Engineer: The target is a ribosomal-protein-alanine N-acetyltransferase from Bacteroidota.

Target sequence: MKIFPTLSTPRLTLRQFQQDDLESVYYGLSDPRVIKYYGVNYDSLIATQEQIDWFKLIEVKEEGIWWAICDRQKPTFFGAVGFNNWNKTHRRIEMGYWLLPQYWNKGIMKEAGEAACNYAFNTMSVHRIEAFVESENQNSKKLLTQLSFSYEGLMKDSEIKDNQFISLEIYAKLNAY

Starting minibinder: MWETKKYEIIVTQDKLKGKTIYFIFAVPKKKKGNRLEFEFGERIEDEKDIEKEVEKYLKEYEN

Predicted structure:
């Protein structure tokens, strides 16, 4: 039906997730450092199949799109970036991302995030990209600032996580026009 | 398009070690919460088996 929109950057290829990514996704979404501030996690390869299936289904249902972040030339998998909760009527979408810890602090997510956001603005007709970040997640807030997202507010004690209330901060980036 | 009263039956294509494989899902038409929910992602090895599996799912999820 449709050709998946593979994106390229100087160092990266952002490609469609595939079944062969199961182990890499498991390694990321079972790592305590990755999942500390992330909304899903898996404790087995079998359970991780749900995430691979979810990536396929949000594309088919036109509810979002996610890319596997890979090296430009090698098959090395770094992590994921993408969008969900696509509201076509209001032209807005929600951004999410993660990297395997050994690839942190190398500018990879800034590079991938810029490419993904440009795709959302230029091809998906999105006007507003939202991100919701736990208030203690300093690395994510720094990244969003580097991607030119603006802070819009704090939702105090808006979720319960591990029997403790946590707060979420709202960030958004608007299309230039 | 394959559907029942409450479900959409969706088949996707993927690759595993260079080989084309398929998955079949039952996806509720009525959304619960913000995250897309679905049932089963059973693997189908051969394209010729897709219609047979779809018929099975249509019967199973008829209600």
């Amino acid at each position: 039906m449709k050709i998946f929109p593979t994106l390229s950057t100087p160092r990266l290829t952002l490609r469609q997730f595939q079944q062969d990514d199961l182990e890499s996704v498991y390694y990321g979404l079972s790592d305590p450092r990755v999942i500390k501030y992330y909304g899903v996690n898996y404790d087995s390869l079998i359970a991780t199949q749900e995430q691979i299936d979810w990536f396929k289904l949000i594309e088919v249902k036109e509810e979002g799109i996610w890319w596997a972040i890979c090296d430009r030339q090698k098959p090395t998998f770094f992590g994921a970036v993408g969008f969900n909760n696509w509201n076509k009527t209001h032209r807005r979408i929600e951004m999410g991302y993660w990297l395997l810890p050994q690839y942190w602090n190398k500018g990879i997510m800034k590079e991938a995030g810029e490419a993904a956001c440009n795709y959302a603005f230029n091809t998906m007709s999105v006007h507003r990209i939202e991100a919701f970040v736990e208030s203690e997640n300093q690395n994510s807030k720094k990244l969003l600032t580097q991607l030119s997202f603006s802070y819009e507010g704090l939702m105090k004690d808006s979720e319960i996580k591990d029997n403790q209330f946590i707060s979420l901060e709202i960030y958004a980036k608007l299309n230039a026009y | 398009m394959w559907e029942t009263k409450k479900y959409e039956i969706i088949v996707t294509q993927d690759k595993l070690k260079g080989k084309t494989i398929y998955f079949i899902f039952a996806v509720p038409k009525k959304k619960k919460g913000n995250r897309l929910e679905f049932e089963f992602g059973e693997r189908i090895e051969d394209e010729k088996d897709i219609e047979k599996e779809v018929e099975k799912y249509l019967k199973e999820y008829e209600n």

Analyst: Every structure and binding outcome here is computed, not measured.

Engineer: Is this binder improved by D to S at position 14, F to M at position 25 and K to R at position 31? D14 touches target Q18, hydrogen-bonds to Q19's backbone and pairs with K56. F25 rests on target D53 and L57, and K31 pairs with E63.

Analyst: It appears not; predicted binding worsens greatly, with no reliable bound structure. Serine's shorter reach or the missing ring may matter, but the mutations can't be separated.

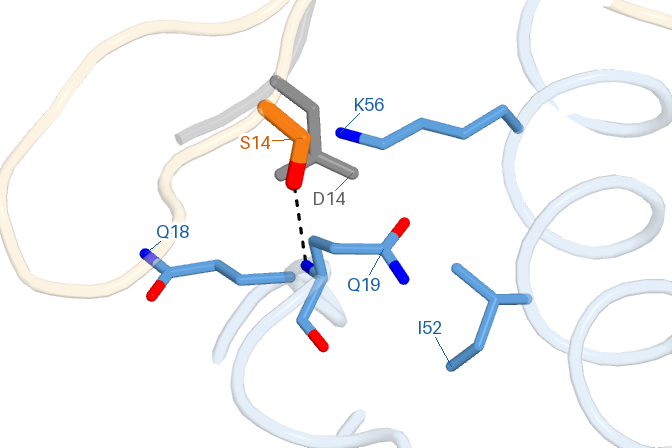
D to S at position 14 near target Q18, Q19 and K56, with the old side chain gray, the new orange and the target blue. The close-ups each come from a single predicted structure, whose polar contacts are dashed; the description keeps to bonds found in a majority of the models.

Engineer: Is binding better after I to L at position 10, K to L at position 15 and R to K at position 35? I10 contacts target L57 and V60, K15 grazes Q18 through D20, and R35 lies against W54.

Analyst: No, it's predicted to be far worse, and the binder can't be placed confidently. Leucine branches differently from isoleucine and might fit that hydrophobic patch poorly, though it doesn't come alone.

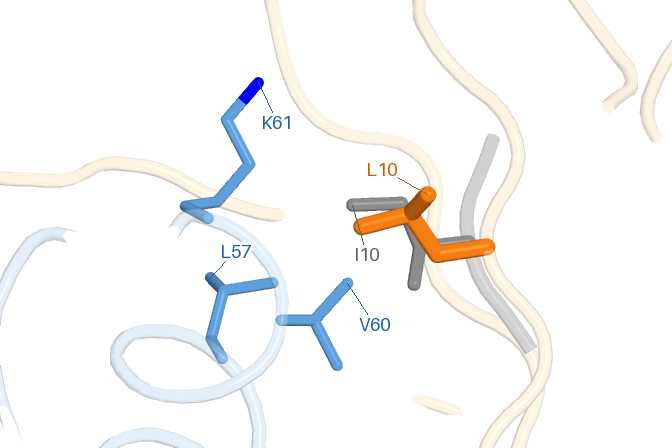
I to L at position 10 beside target L57, V60 and K61.

Engineer: Take F to Y at position 25, R to K at position 35 and L to I at position 36. F25 covers target D53 and L57, R35 meets W54, and L36 sits against L57, I58 and K61. Does this variant gain or lose affinity?

Analyst: Neither; predicted affinity is conserved, so the starting binder remains the working design. Y25 adds a hydrogen bond to target D53, and I36 keeps leucine's contacts while reaching E63. However, K35 has no steady partner and binder F38 loses target E50 and W54, so gains and losses may cancel.

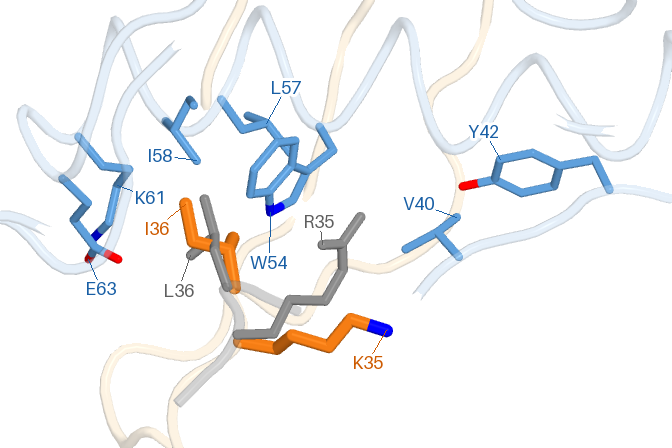
L to I at position 36 and R to K at position 35 near target W54, L57, I58 and K61.

Engineer: Do I to M at position 10, F to S at position 23 and L to W at position 36 raise affinity? I10 and L36 share target L57, while F23 leans on Q19.

Analyst: No, they reduce predicted affinity sharply, leaving no trustworthy pose. Tryptophan may crowd the target's helix, and serine gives up a ring's worth of packing surface.

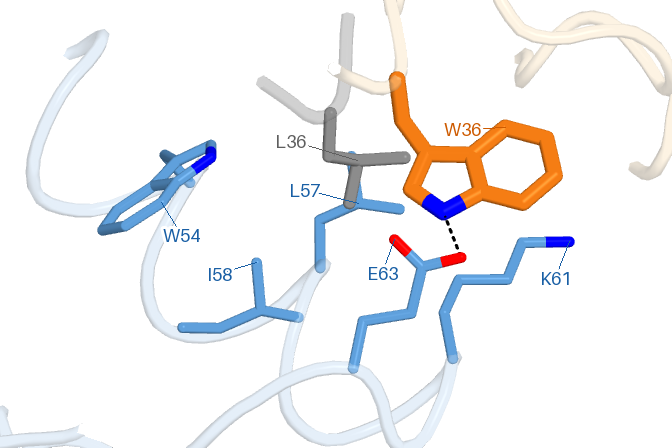
L to W at position 36 beside target W54, L57, I58 and K61.

Engineer: Do K to Q at position 15 and N to Q at position 34 enhance affinity? K15 only brushes target Q18 through D20, and N34 brushes N85.

Analyst: No, modelled affinity is comparable, and neither is kept. Both glutamines stay just as peripheral, which probably explains the tolerance.

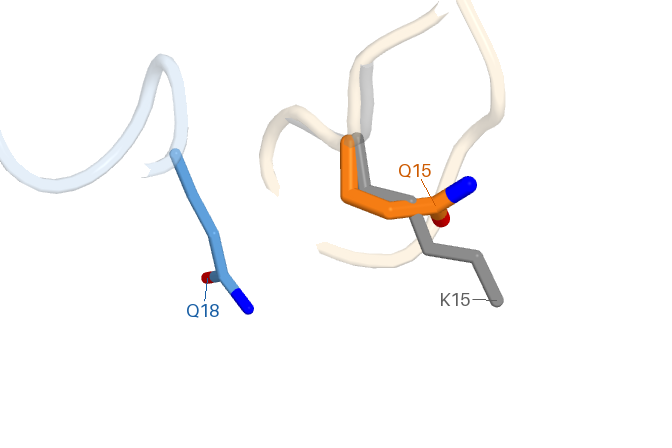
K to Q at position 15 near target Q18.

Engineer: Is the binder improved by E to K at position 8 and L to F at position 36? E8 forms a salt bridge with target K61, and L36 contacts L57, I58 and K61.

Analyst: It appears not; computed binding falls steeply, with no dependable complex. K8 would put a positive charge beside target K61, and phenylalanine may fit poorly in leucine's place.

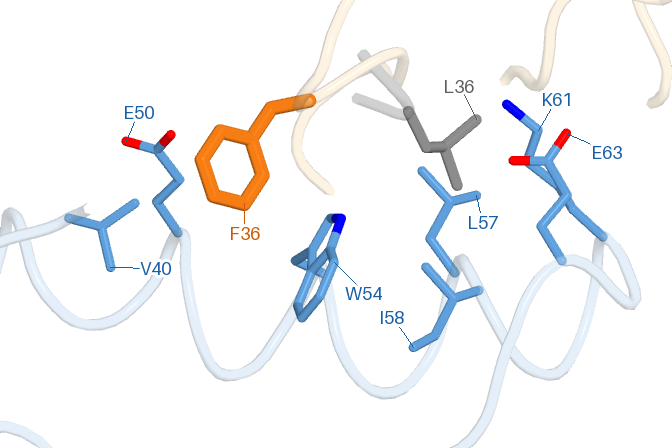
L to F at position 36 among target L57, I58 and K61.

Engineer: Is binding better after D to N at position 14 and F to H at position 25? D14 engages target Q18, Q19 and K56, and F25 lies over D53 and L57.

Analyst: Better, yes, by prediction, and this becomes the working design. N14 loses target K56 but keeps Q18 and the bond to Q19's backbone. H25 retains the packing and hydrogen-bonds to D53. Binder K15 gains a backbone bond to target Q19 and F23 reaches Q49, while L36 loses K61. A polar ring plausibly suits an aspartate neighbour, but tyrosine made that bond without a net gain, so histidine can't take sole credit.

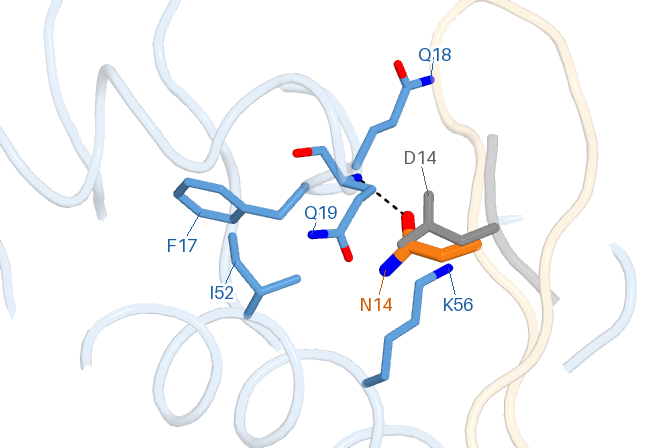
D to N at position 14 near target Q18, Q19 and K56.

Engineer: Consider K to R at position 15, L to Y at position 16 and E to Q at position 37. K15 bonds backbone to backbone with target Q19, L16 touches Q19 and D20, and E37 has no regular partner. Is affinity gained or lost?

Analyst: The variant loses much of its predicted affinity. With no credible pose, there are no contacts to explain why.

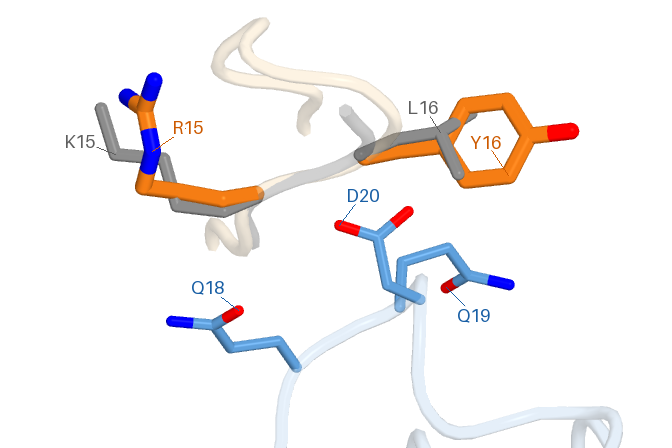
L to Y at position 16 and K to R at position 15, overlaid on the working design's pose near target Q18, Q19 and D20.

Engineer: Do L to Y at position 16, F to K at position 40 and E to K at position 60 raise affinity? L16 contacts target Q19 and D20, F40 touches Q49, and E60 makes no lasting contact.

Analyst: Yes, predicted affinity improves greatly, and all three join the working design. Y16 keeps the same partners, and neither lysine holds the target. Binder L36 regains target K61, while R35 loses a hydrogen bond to Y42. These contacts don't explain the gain. Extra positive charge might complement the target's acidic residues, and tyrosine offers a broad face, but Y16 was also in the previous variant.

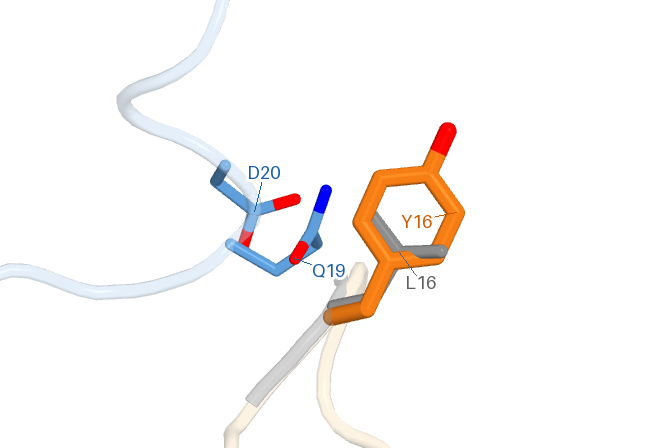
L to Y at position 16 beside target Q19 and D20.

Engineer: Is affinity enhanced by K to R at position 15, E to K at position 55 and E to A at position 62? K15 touches target Q18 and bonds to Q19's backbone. Neither glutamate has a steady target partner.

Analyst: No, it's predicted to be comparable, so the working design stays. R15 adds a backbone bond to target D20, and the other two remain unengaged. More positive charge apparently isn't enough in itself.

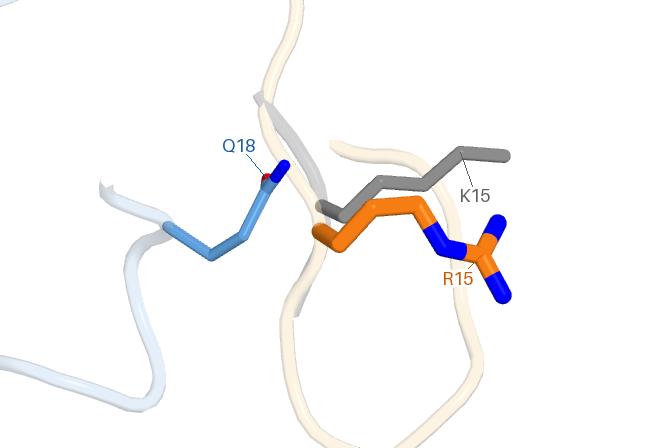
K to R at position 15 near target Q18.

Engineer: Is the binder improved by K to R at position 15, E to D at position 45 and E to K at position 55? Of these, only K15 holds the target, at Q18 and Q19.

Analyst: It appears not; predicted binding hardly changes. R15 preserves both contacts, probably because a backbone bond needs no particular side chain. D45 and K55 find no partner.

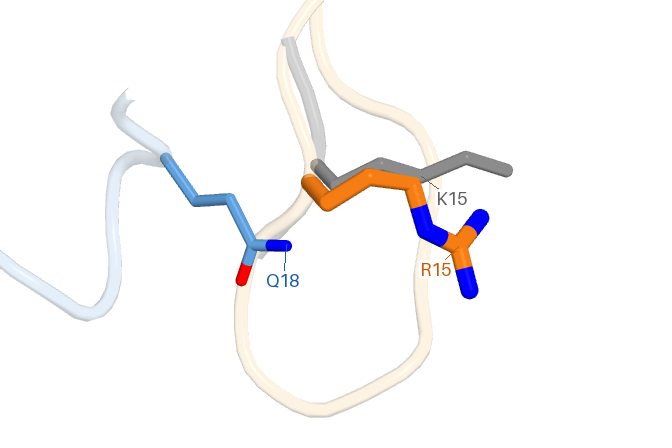
K to R at position 15 beside target Q18.

Engineer: Is binding better after I to Q at position 10 and F to Y at position 23? I10 now spans target L57, V60 and K61, and F23 meets Q19 and Q49.

Analyst: No, it's expected to be much worse, with no convincing placement. Glutamine brings a polar amide to a hydrophobic patch, a plausible cost, although tyrosine's added hydroxyl could also interfere.

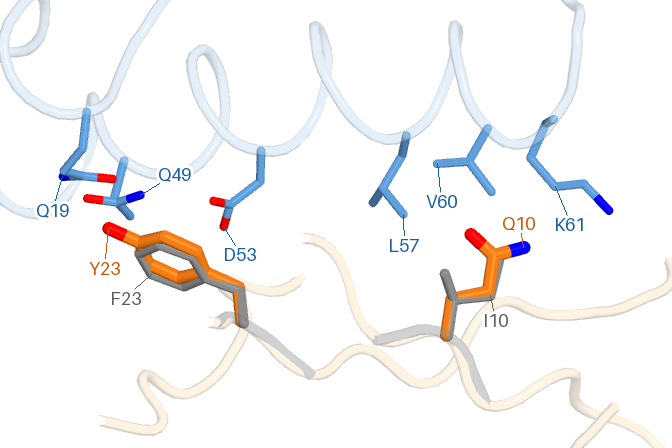
F to Y at position 23 and I to Q at position 10, overlaid on the working design's pose near target Q19, Q49, L57 and V60.

Engineer: Take L to Y at position 36 and F to L at position 38. L36 contacts target L57, I58 and K61, and F38 covers E50, D53, W54 and L57. Does the variant gain or lose affinity?

Analyst: It loses heavily in predicted affinity. Y36 keeps target K61 and hydrogen-bonds to E63, but leaves L57 and I58. L38 retains only L57. One polar bond probably can't repay so much lost packing along the helix.

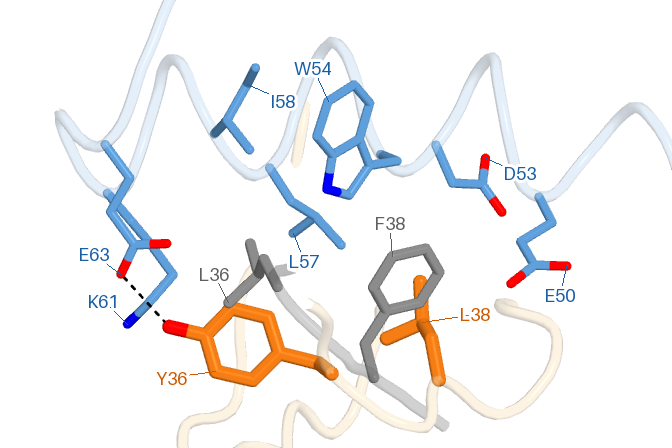
L to Y at position 36 and F to L at position 38 near target W54, L57, I58 and E63.

Engineer: Do K to R at position 15 and E to A at position 62 raise affinity? K15 meets target Q18 and Q19, while E62 is unengaged.

Analyst: No, computed affinity is essentially unchanged. R15 drops target Q18 but keeps the backbone bond to Q19, suggesting the Q18 contact matters little. A62 has no partner.

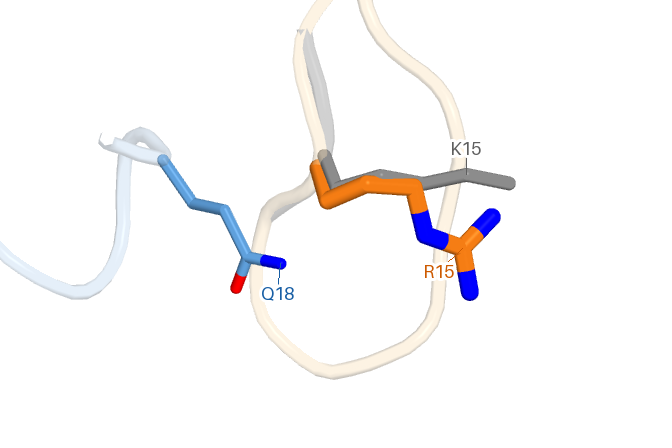
K to R at position 15 near target Q18.

Engineer: Is affinity enhanced by N to R at position 14 and N to I at position 34? N14 sits against target Q18 and bonds to Q19's backbone, while N34 skims N85.

Analyst: No, it's greatly diminished in the prediction, and the pose is uncertain. Arginine may be too long for asparagine's site and would bring positive charge near target K56, though I34 could contribute.

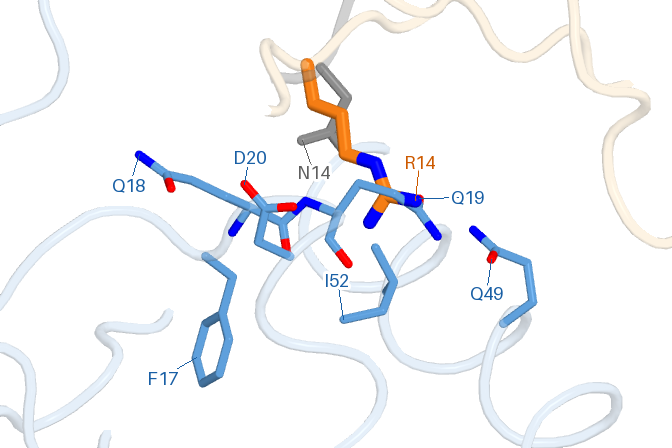
N to R at position 14, overlaid on the working design's pose near target Q18, Q19 and D20.

Engineer: Is the binder improved by K to R at position 15, K to E at position 30 and E to D at position 45? Only K15 has steady target contacts, with Q18 and Q19.

Analyst: It appears not; modelled binding stays level. R15 adds backbone bonds to target Q18 and D20 without evident benefit, and E30 and D45 remain unengaged.

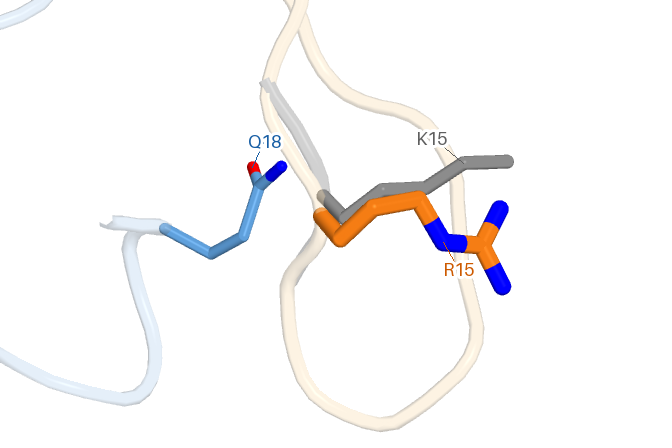
K to R at position 15 beside target Q18.

Engineer: Is binding better after F to S at position 23 and R to Q at position 35? F23 contacts target Q19 and Q49, while R35 hydrogen-bonds to Q51 and lies on W54.

Analyst: No, it's predicted to be worse. S23 merely grazes target D53, and Q35 skims W54, N84 and N85. Both shorter side chains probably lack the reach to hold the original partners.

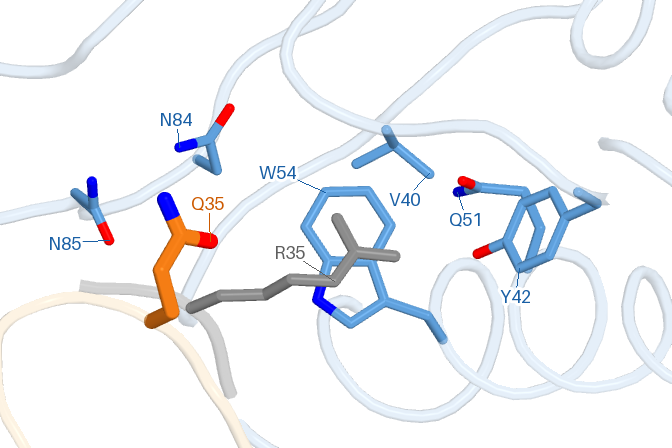
R to Q at position 35 near target Q51, W54, N84 and N85.

Engineer: Consider T to R at position 12, N to Q at position 34 and R to W at position 35. T12 touches target K56, N34 brushes N85, and R35 engages Q51 and W54. Is affinity gained or lost?

Analyst: Predicted affinity drops sharply, with no reliable complex. Q34 was tolerated earlier, so likelier causes are R12 repelling target K56 or rigid W35 fitting poorly against W54.

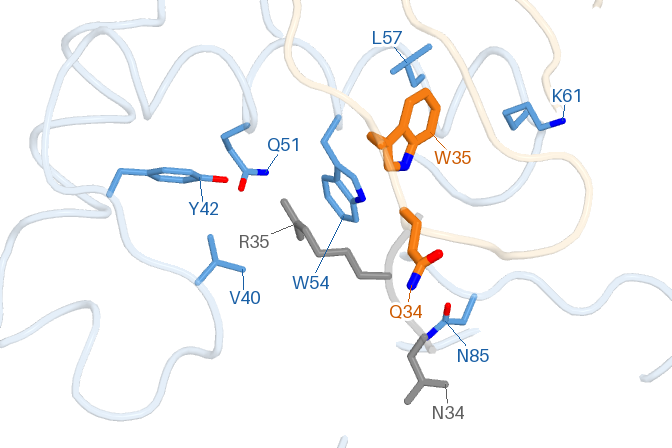
R to W at position 35 and N to Q at position 34, overlaid on the working design's pose near target Q51, W54 and N85.

Engineer: Do E to D at position 8, I to Q at position 21 and N to D at position 34 raise affinity? E8 pairs with target K61, I21 rests on Q19, and N34 grazes N85.

Analyst: No, they reduce predicted affinity greatly. D8 keeps the salt bridge and D34 gains a backbone bond to target N85. But Q21 scarcely reaches target Q19, binder F23 loses Q19, and binder K15 loses its packing on Q18. Loosening this cluster is the likeliest cause.

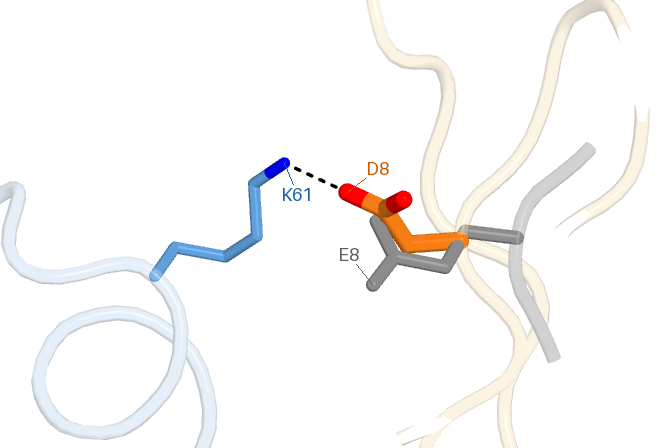
E to D at position 8 beside target K61.

Engineer: Which design is best overall?

Analyst: The working design with N14, Y16, H25, K40 and K60. It's predicted to bind far better than the start, with a confidently modelled interface.

Final sequence: MWETKKYEIIVTQNKYKGKTIYFIHAVPKKKKGNRLEFEKGERIEDEKDIEKEVEKYLKKYEN

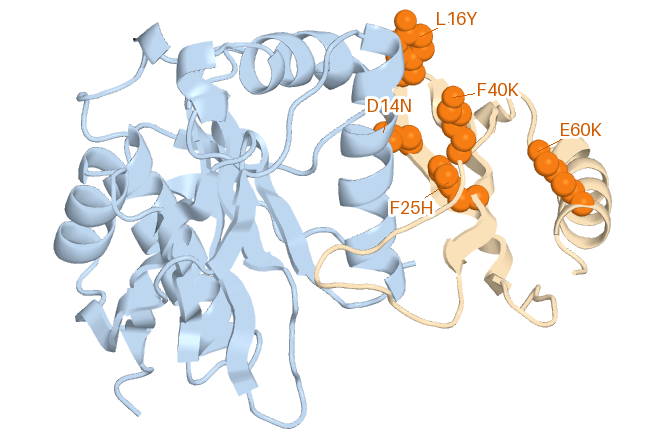
The final complex, with the target pale blue, the binder pale orange and the side chains that differ from the start as orange spheres.

Engineer: What does this target want from a binder?

Analyst: The predictions favor covering the target's helix around W54, L57, I58 and V60 with binder I10, F38 and an aliphatic residue at 36. They also favor a ring at 25 that can hydrogen-bond to target D53, and R35 reaching Q51 and W54. Along the edge, binder E8 and K31 complement target K61 and E63.

Around target Q18 through D20, they favor compact, polar N14, backbone bonds from binder positions 15 and 17, and packing from Y16, I21 and F23. Position 15 can accept glutamine or arginine, and binder K40 and K60 accompany the largest gain without steady contacts.

The predictions argue against aromatics at 36, smaller side chains at 23 or 38, glutamine at 10 or 21, and positive charge at 8, 12 or 14, near target K56 and K61. Every mutation comes with others, so each preference is an inference.